Engineer: The target is a CheW-like domain-containing protein from Gammaproteobacteria.

Target sequence: MAEAPAWLLTLDAELRAAVGEREMIHLVQAPALFAIPDTPPYCRHVLLWQDEIVPVLDLAAWLRGDRAAAKPPLVGIFAYQTPTATIAYGALPLLAAPARRRVSDDQACALPEQPPGWARVALSCFREGDRPVPILDLPYLFSGALPHDIHPLAETKQGAIRQ

Starting binder: SKKIFKSEEDFKKLLKDFVDFMKYIKEEFGDDLSKEEILEIAKKYFAKKSKRERRQFYNLVKFFLG

The predicted pose of the binder on its target:
């Protein structure tokens, strides 16, 4: 049975996600965050990590329609490849240290319908026991394409709902 | 190339430059520009920064203003 390593992320008490083995770079406890004015509630901060200005996206806040935490106790630093084939960094607040998992193709499952928005931010999903764990699309998350609306909106037949 | 941030003070100065750019865009253009237009202005606005600094500013522009 083919297995691939992944990192299980605890975004908050009830929200889990995963990234690929090489995407998780570093874990920072209680980092200093610097606010950027006039930004959406879920992405108000940057941090400094090893000479990089790293944007902080509070994915749990976006999924729940909440405001980003001002002082997250834990933040993960992630690497991803941009559309122009360069390496960039992004940060996600976490509730707990990431855990190593081995994921097989037999664990594939449908994305959860709740909270809404997983379909916008996940590439795929695997189940761990009965729990679905979305695998994140990091290039999309940090592309600036994530809707400014805290709650994702369904498109309608009358035309796209403007965001 | 050399490290951009030799101290937290250097980081804050560079970050202030980015925030000043966001303020400039808001004050001069409001919400009227597309992300492509904002990025083109950023290329001119930050033209005298180092290559590494420009890369970081463009990534921030895309994330926060795109």
């Amino acid at each position: 049975m083919a297995e691939a390593p992944a990192w299980l992320l605890t975004l908050d008490a009830e929200l889990r996600a995963a990234v690929g083995e090489r995407e998780m770079i570093h874990l920072v406890q209680a980092p200093a965050l610097f606010a950027i004015p006039d930004t959406p509630p879920y992405c108000r901060h940057v941090l400094l990590w090893q000479d990089e200005i790293v944007p902080v996206l509070d994915l749990a806040a976006w999924l729940r329609g909440d405001r980003a935490a001002a002082k997250p106790p834990l933040v993960g630093i992630f690497a991803y490849q941009t559309p122009t084939a360069t390496i960039a960094y992004g940060a996600l607040p976490l509730l707990a240290a990431p855990a190593r998992r081995r994921v097989s193709d037999d664990q594939a499952c449908a994305l959860p319908e709740q909270p809404p928005g997983w379909a916008r931010v996940a590439l795929s999903c695997f189940r761990e026991g009965d729990r679905p764990v979305p695998i994140l699309d990091l290039p999309y998350l940090f592309s600036g394409a994530l809707p400014h609306d805290i709650h994702p909106l369904a498109e309608t037949k009358q035309g796209a709902i403007r965001q | 190339s050399k490290k951009i941030f030799k101290s937290e003070e250097d980081f804050k100065k560079l970050l202030k430059d980015f925030v000043d750019f966001m303020k400039y865009i808001k004050e001069e253009f409001g919400d009227d520009l597309s992300k492509e237009e904002i990025l083109e202005i950023a290329k001119k606005y930050f033209a005298k920064k180092s290559k590494r600094e420009r890369r970081q500013f463009y990534n921030l522009v895309k994330f926060f203003l795109g």

Analyst: All structures and binding effects here are predictions from modelled interfaces, not measurements.

Engineer: What do L60V and F64L do in the binder's helix 3?

Analyst: They are predicted to destabilize the complex strongly. V60 still meets target I53, but L64 keeps only target I36 and T39, losing V46 and P55. Leucine may underfill that hydrophobic patch, though either substitution could be responsible. The starting binder remains the parent sequence.

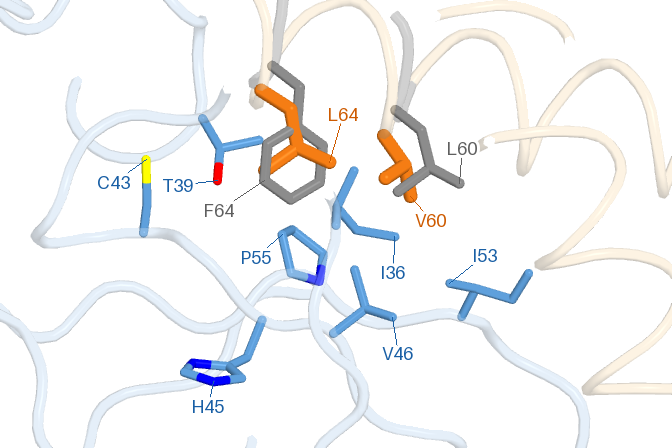
F64L and L60V near target I36, T39, V46, I53 and P55, with old side chains gray, new ones orange and target residues blue. In every panel, a dashed line is a polar contact in that particular model; the discussion ignores those that don't recur across predictions.

Engineer: What about F5W in the opening loop, with Q56F in helix 3?

Analyst: Strong destabilization is predicted. W5 stays against target L48 and I53 but loses its backbone hydrogen bond to target D51. Phenylalanine also cannot replace Q56's hydrogen bonds to the target backbone at D51 and I53.

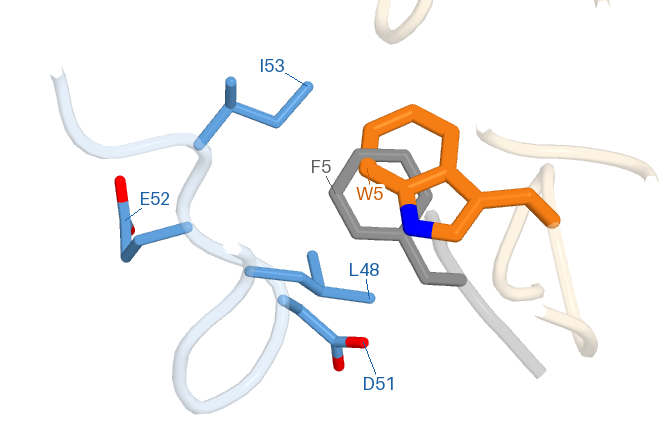
F5W beside target L48, D51 and I53.

Engineer: And I4L in that loop, with I41V in helix 2?

Analyst: This mutant is predicted to stabilize the complex and becomes the parent sequence. L4 keeps the backbone bond to target D51, while position 41 has no lasting target contact before or after. Binder F18 now reaches target I36, but the contacts offer no clear explanation.

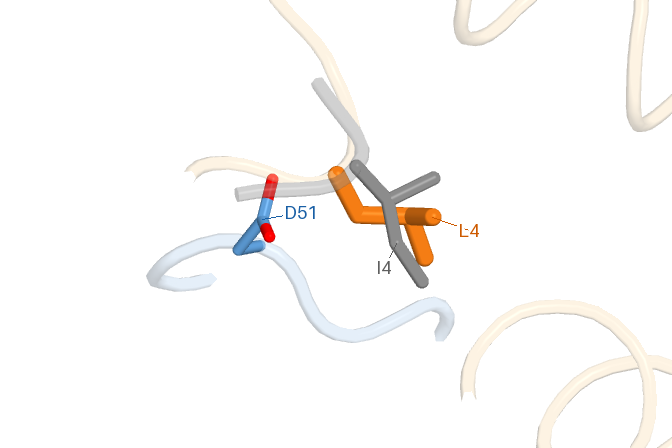
I4L beside target D51.

Engineer: How does F11Y in helix 1 fare with L60V?

Analyst: The complex is predicted to be much less stable. Y11 gains a hydrogen bond to target L48's backbone but leaves target F34, while V60 retains target I53. Both mutants containing L60V fare badly, which casts suspicion on it without isolating it.

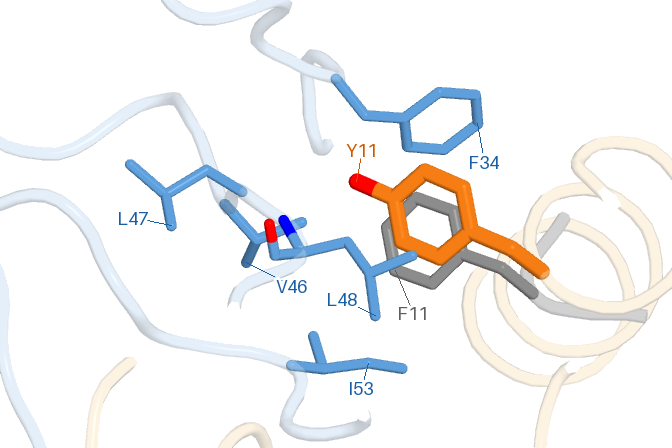
F11Y among target F34, L48 and I53.

Engineer: What happens with L4A and Q56M?

Analyst: Predicted stability is essentially unchanged, so the parent sequence stays. Binder positions 4 and 5 lose their backbone bonds to target D51, and M56 rests against target E52 and I53 without glutamine's hydrogen bonds. Binder R52 may compensate through new bonds to target D51 and E52.

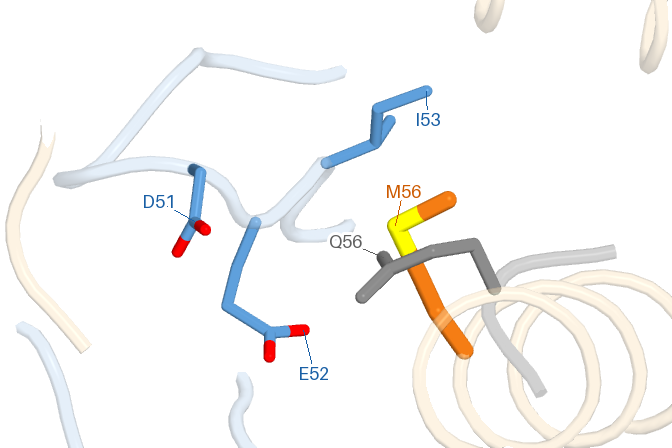
Q56M beside target D51, E52 and I53.

Engineer: And L4V with Q56N and F63I, the latter two in helix 3?

Analyst: Together they are predicted to destabilize the complex greatly. V4 loses the bond to target D51, and the shorter N56 only grazes target D51 through I53. I63 keeps target P55 and F142 but loses C43 and L57, suggesting that a ring spans this surface better.

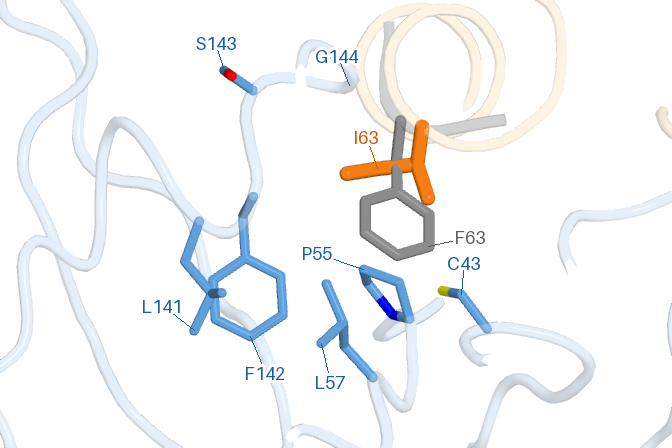
F63I among target C43, P55, L57 and F142.

Engineer: What about Q56L with L60I?

Analyst: The prediction is a less stable complex. Both still touch target I53, but leucine cannot make glutamine's hydrogen bonds. Since the M56 mutant tolerates that loss, other changes may matter, such as binder L14 leaving target I53.

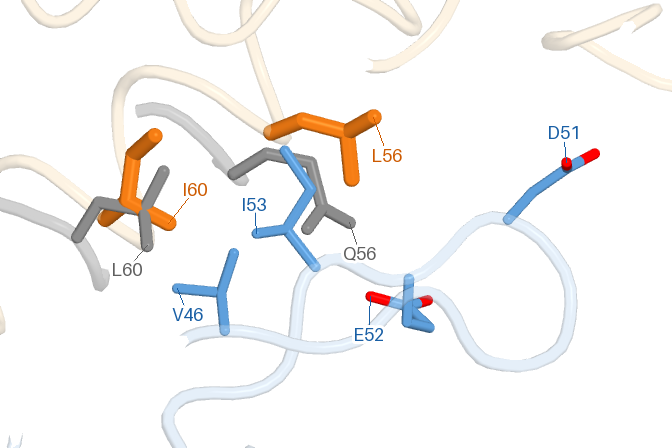
Q56L and L60I near target E52 and I53.

Engineer: How do K62S and F64M behave at the end of helix 3?

Analyst: They are predicted to destabilize the complex. Position 62 only brushes target S143 and G144 either way. M64 retains target I36, T39 and V46 and adds R44 and H45, so a flexible chain's wider reach may not replace an aromatic ring.

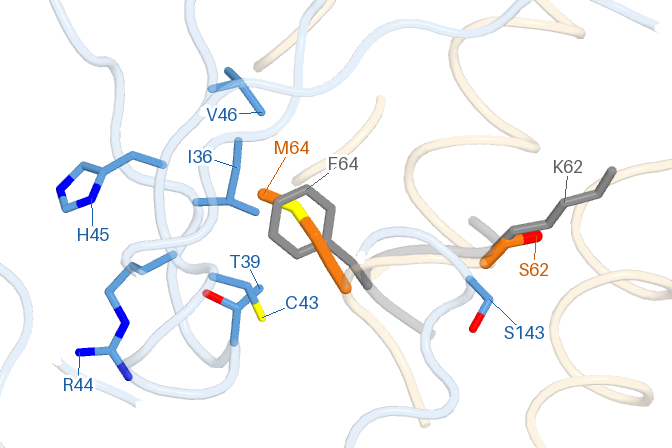
F64M and K62S near target I36, T39, V46 and S143.

Engineer: What comes of L14A in helix 1, with S34T in a loop?

Analyst: Stabilization is predicted, making this the parent sequence. A14 largely withdraws from target I53, and position 34 has no persistent target contact in either form. Binder Q56 trades its hydrogen bond to target E52 for one to target D51's backbone, but the cause of the gain is unclear.

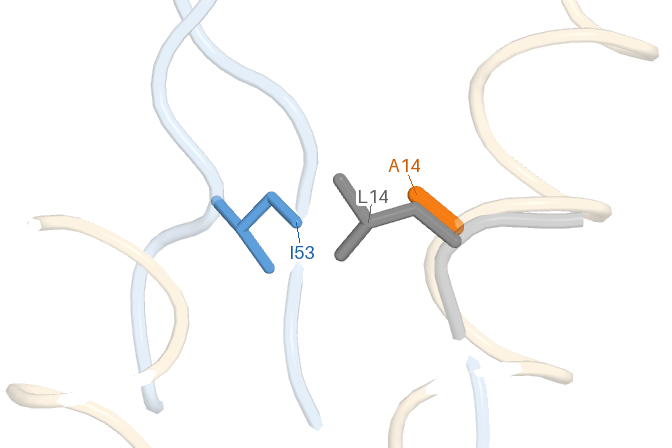
L14A beside target I53.

Engineer: And E8Y with F11E, both in helix 1?

Analyst: That pair is predicted to destabilize the complex. Position 8 stays peripheral. E11 gives up target F34 and I53 and brings a negative charge near target D51, probably causing repulsion. Binder R52 also loses its salt bridge to that aspartate.

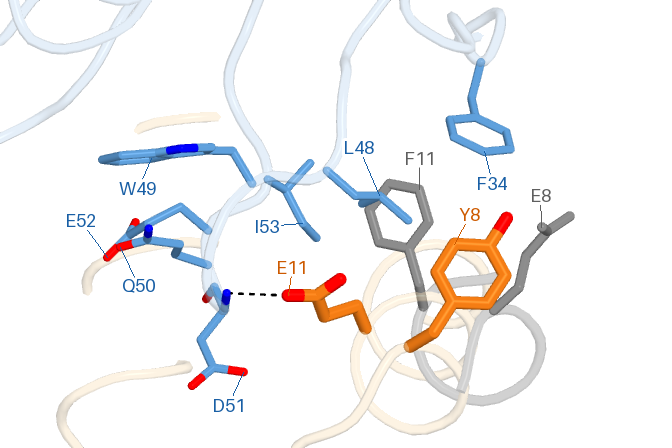
F11E and E8Y near target F34, L48, D51 and I53.

Engineer: What do F5L, F11W and F63V do together?

Analyst: Predicted stability falls sharply. W11 keeps phenylalanine's partners, but L5 disengages from target L48, D51 and I53, and V63 loses target C43, L57 and P147. Removing the rings at binder positions 5 and 63 is a plausible cause.

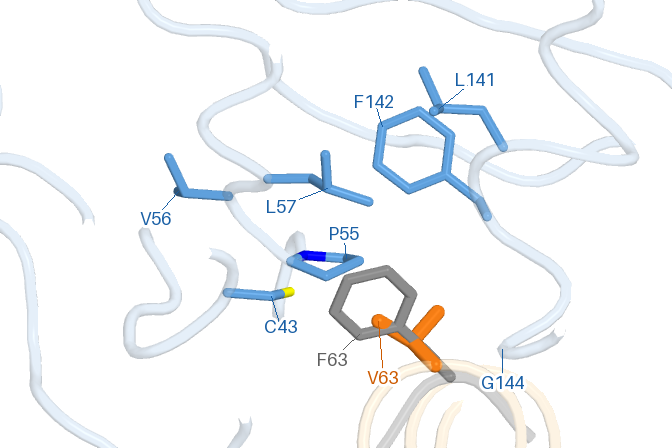
F63V among target C43, P55, L57 and F142.

Engineer: How about F11L and M22F in helix 1, with G66N at the C-terminus?

Analyst: This mutant is predicted to destabilize the complex severely. L11 loses target F34, while F22 touches target I36 as methionine does. N66 exchanges a backbone bond to target H148 for a hydrogen bond to target Y42. Their individual effects cannot be separated.

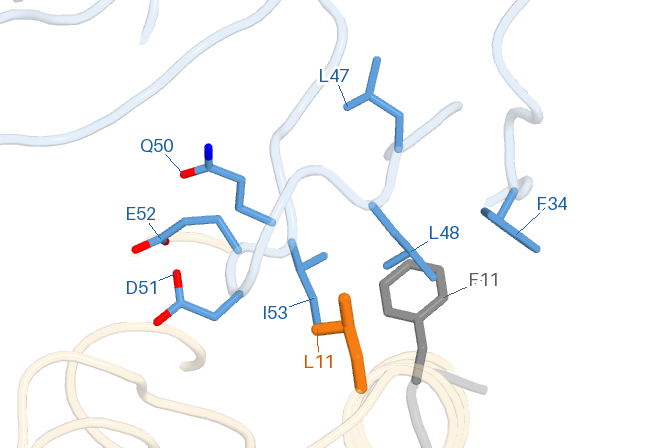
F11L among target F34, L48 and I53.

Engineer: And L4F, F11Y and F64Y?

Analyst: Destabilization is predicted. Y64 keeps the hydrophobic contacts and hydrogen-bonds to the target backbone at C43 and H45, but loses the bond to target H148. F4 also leaves target D51 and Y11 leaves target I53, which may outweigh the new bonds.

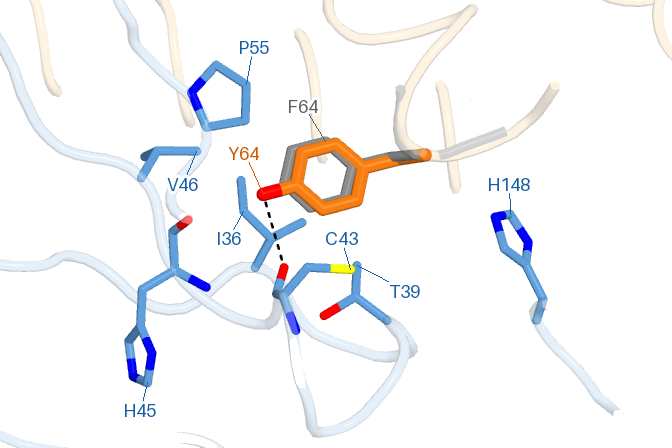
F64Y near target I36, C43, H45 and V46.

Engineer: What about F11V, M22R and F29Y, all in helix 1?

Analyst: They are predicted to stabilize the complex and join the parent sequence. V11 keeps target F34 and L48 while releasing I53, and position 29 still has no steady partner. R22 replaces methionine's contact with target I36 by a salt bridge to target D38 and hydrogen bonds to the backbone of P37 and D38. That polar match may drive the gain, though no mutant isolates it.

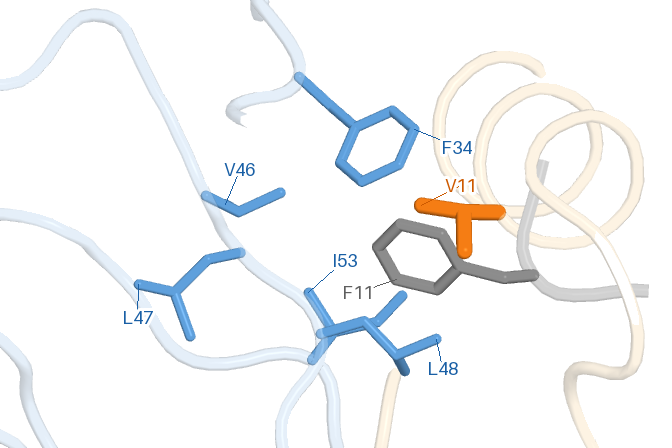
F11V among target F34, L48 and I53.

Engineer: From there, what do V11L and R22F do?

Analyst: A large destabilization is predicted. L11 trades target F34 for I53. F22 lies against target I36 and P37 but cannot supply arginine's salt bridge or hydrogen bonds. Either loss could contribute.

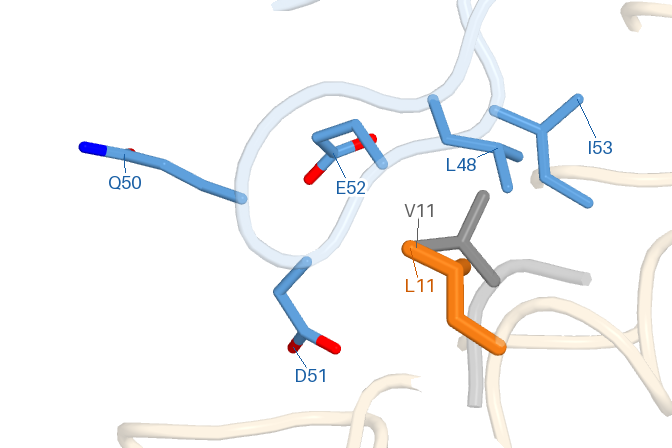
V11L near target L48 and I53, with the old binder overlaid on the new pose.

Engineer: And K2E and L4K in the opening loop, with L15I in helix 1?

Analyst: These are predicted to destabilize the complex. I15 keeps target F34, I36 and V46. However, E2 loses a glancing contact with target D51, and binder positions 4 and 5 lose their backbone bonds to it. The added negative charge may push the loop away.

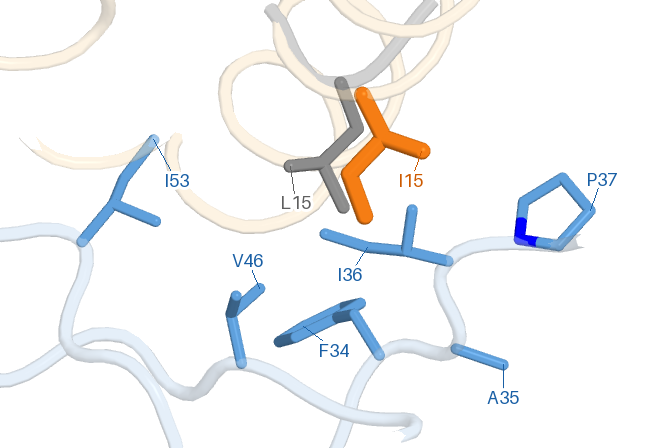
L15I among target F34, I36 and V46.

Engineer: Which design is best overall?

Analyst: The one carrying I4L, F11V, L14A, M22R, F29Y, S34T and I41V, predicted to form a far more stable complex than the starting binder.

Final sequence: SKKLFKSEEDVKKALKDFVDFRKYIKEEYGDDLTKEEILEVAKKYFAKKSKRERRQFYNLVKFFLG

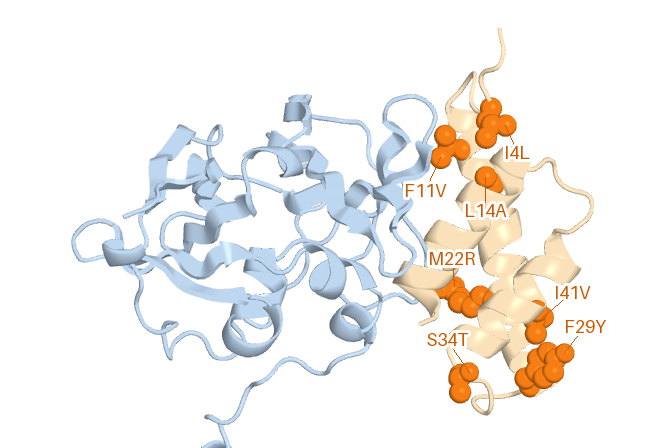
The whole final complex, with the target pale blue, the binder pale orange and substituted side chains as orange spheres.

Engineer: What does this target want from a binder?

Analyst: The predictions favor a hydrophobic center with polar edges, though substitutions come in groups, so individual preferences are inferred. Phenylalanine suits binder position 5 against target L48 and I53, position 63 against target C43, P55, L57 and F142, and position 64 against target I36, T39 and V46. The binder's aliphatic V11 and L15 cover target F34.

At the edges, the favored binder pairs R22, R52 and R55 with target D38, D51 and E52, respectively. Its backbone at positions 4 and 5 bonds to target D51, and its Q56 bonds to target I53's backbone, although methionine appears tolerable at 56.

The predictions argue against mutants that replace those phenylalanines, put valine or isoleucine at binder position 60, combine binder L11 with F22, or place acidic side chains near target D51.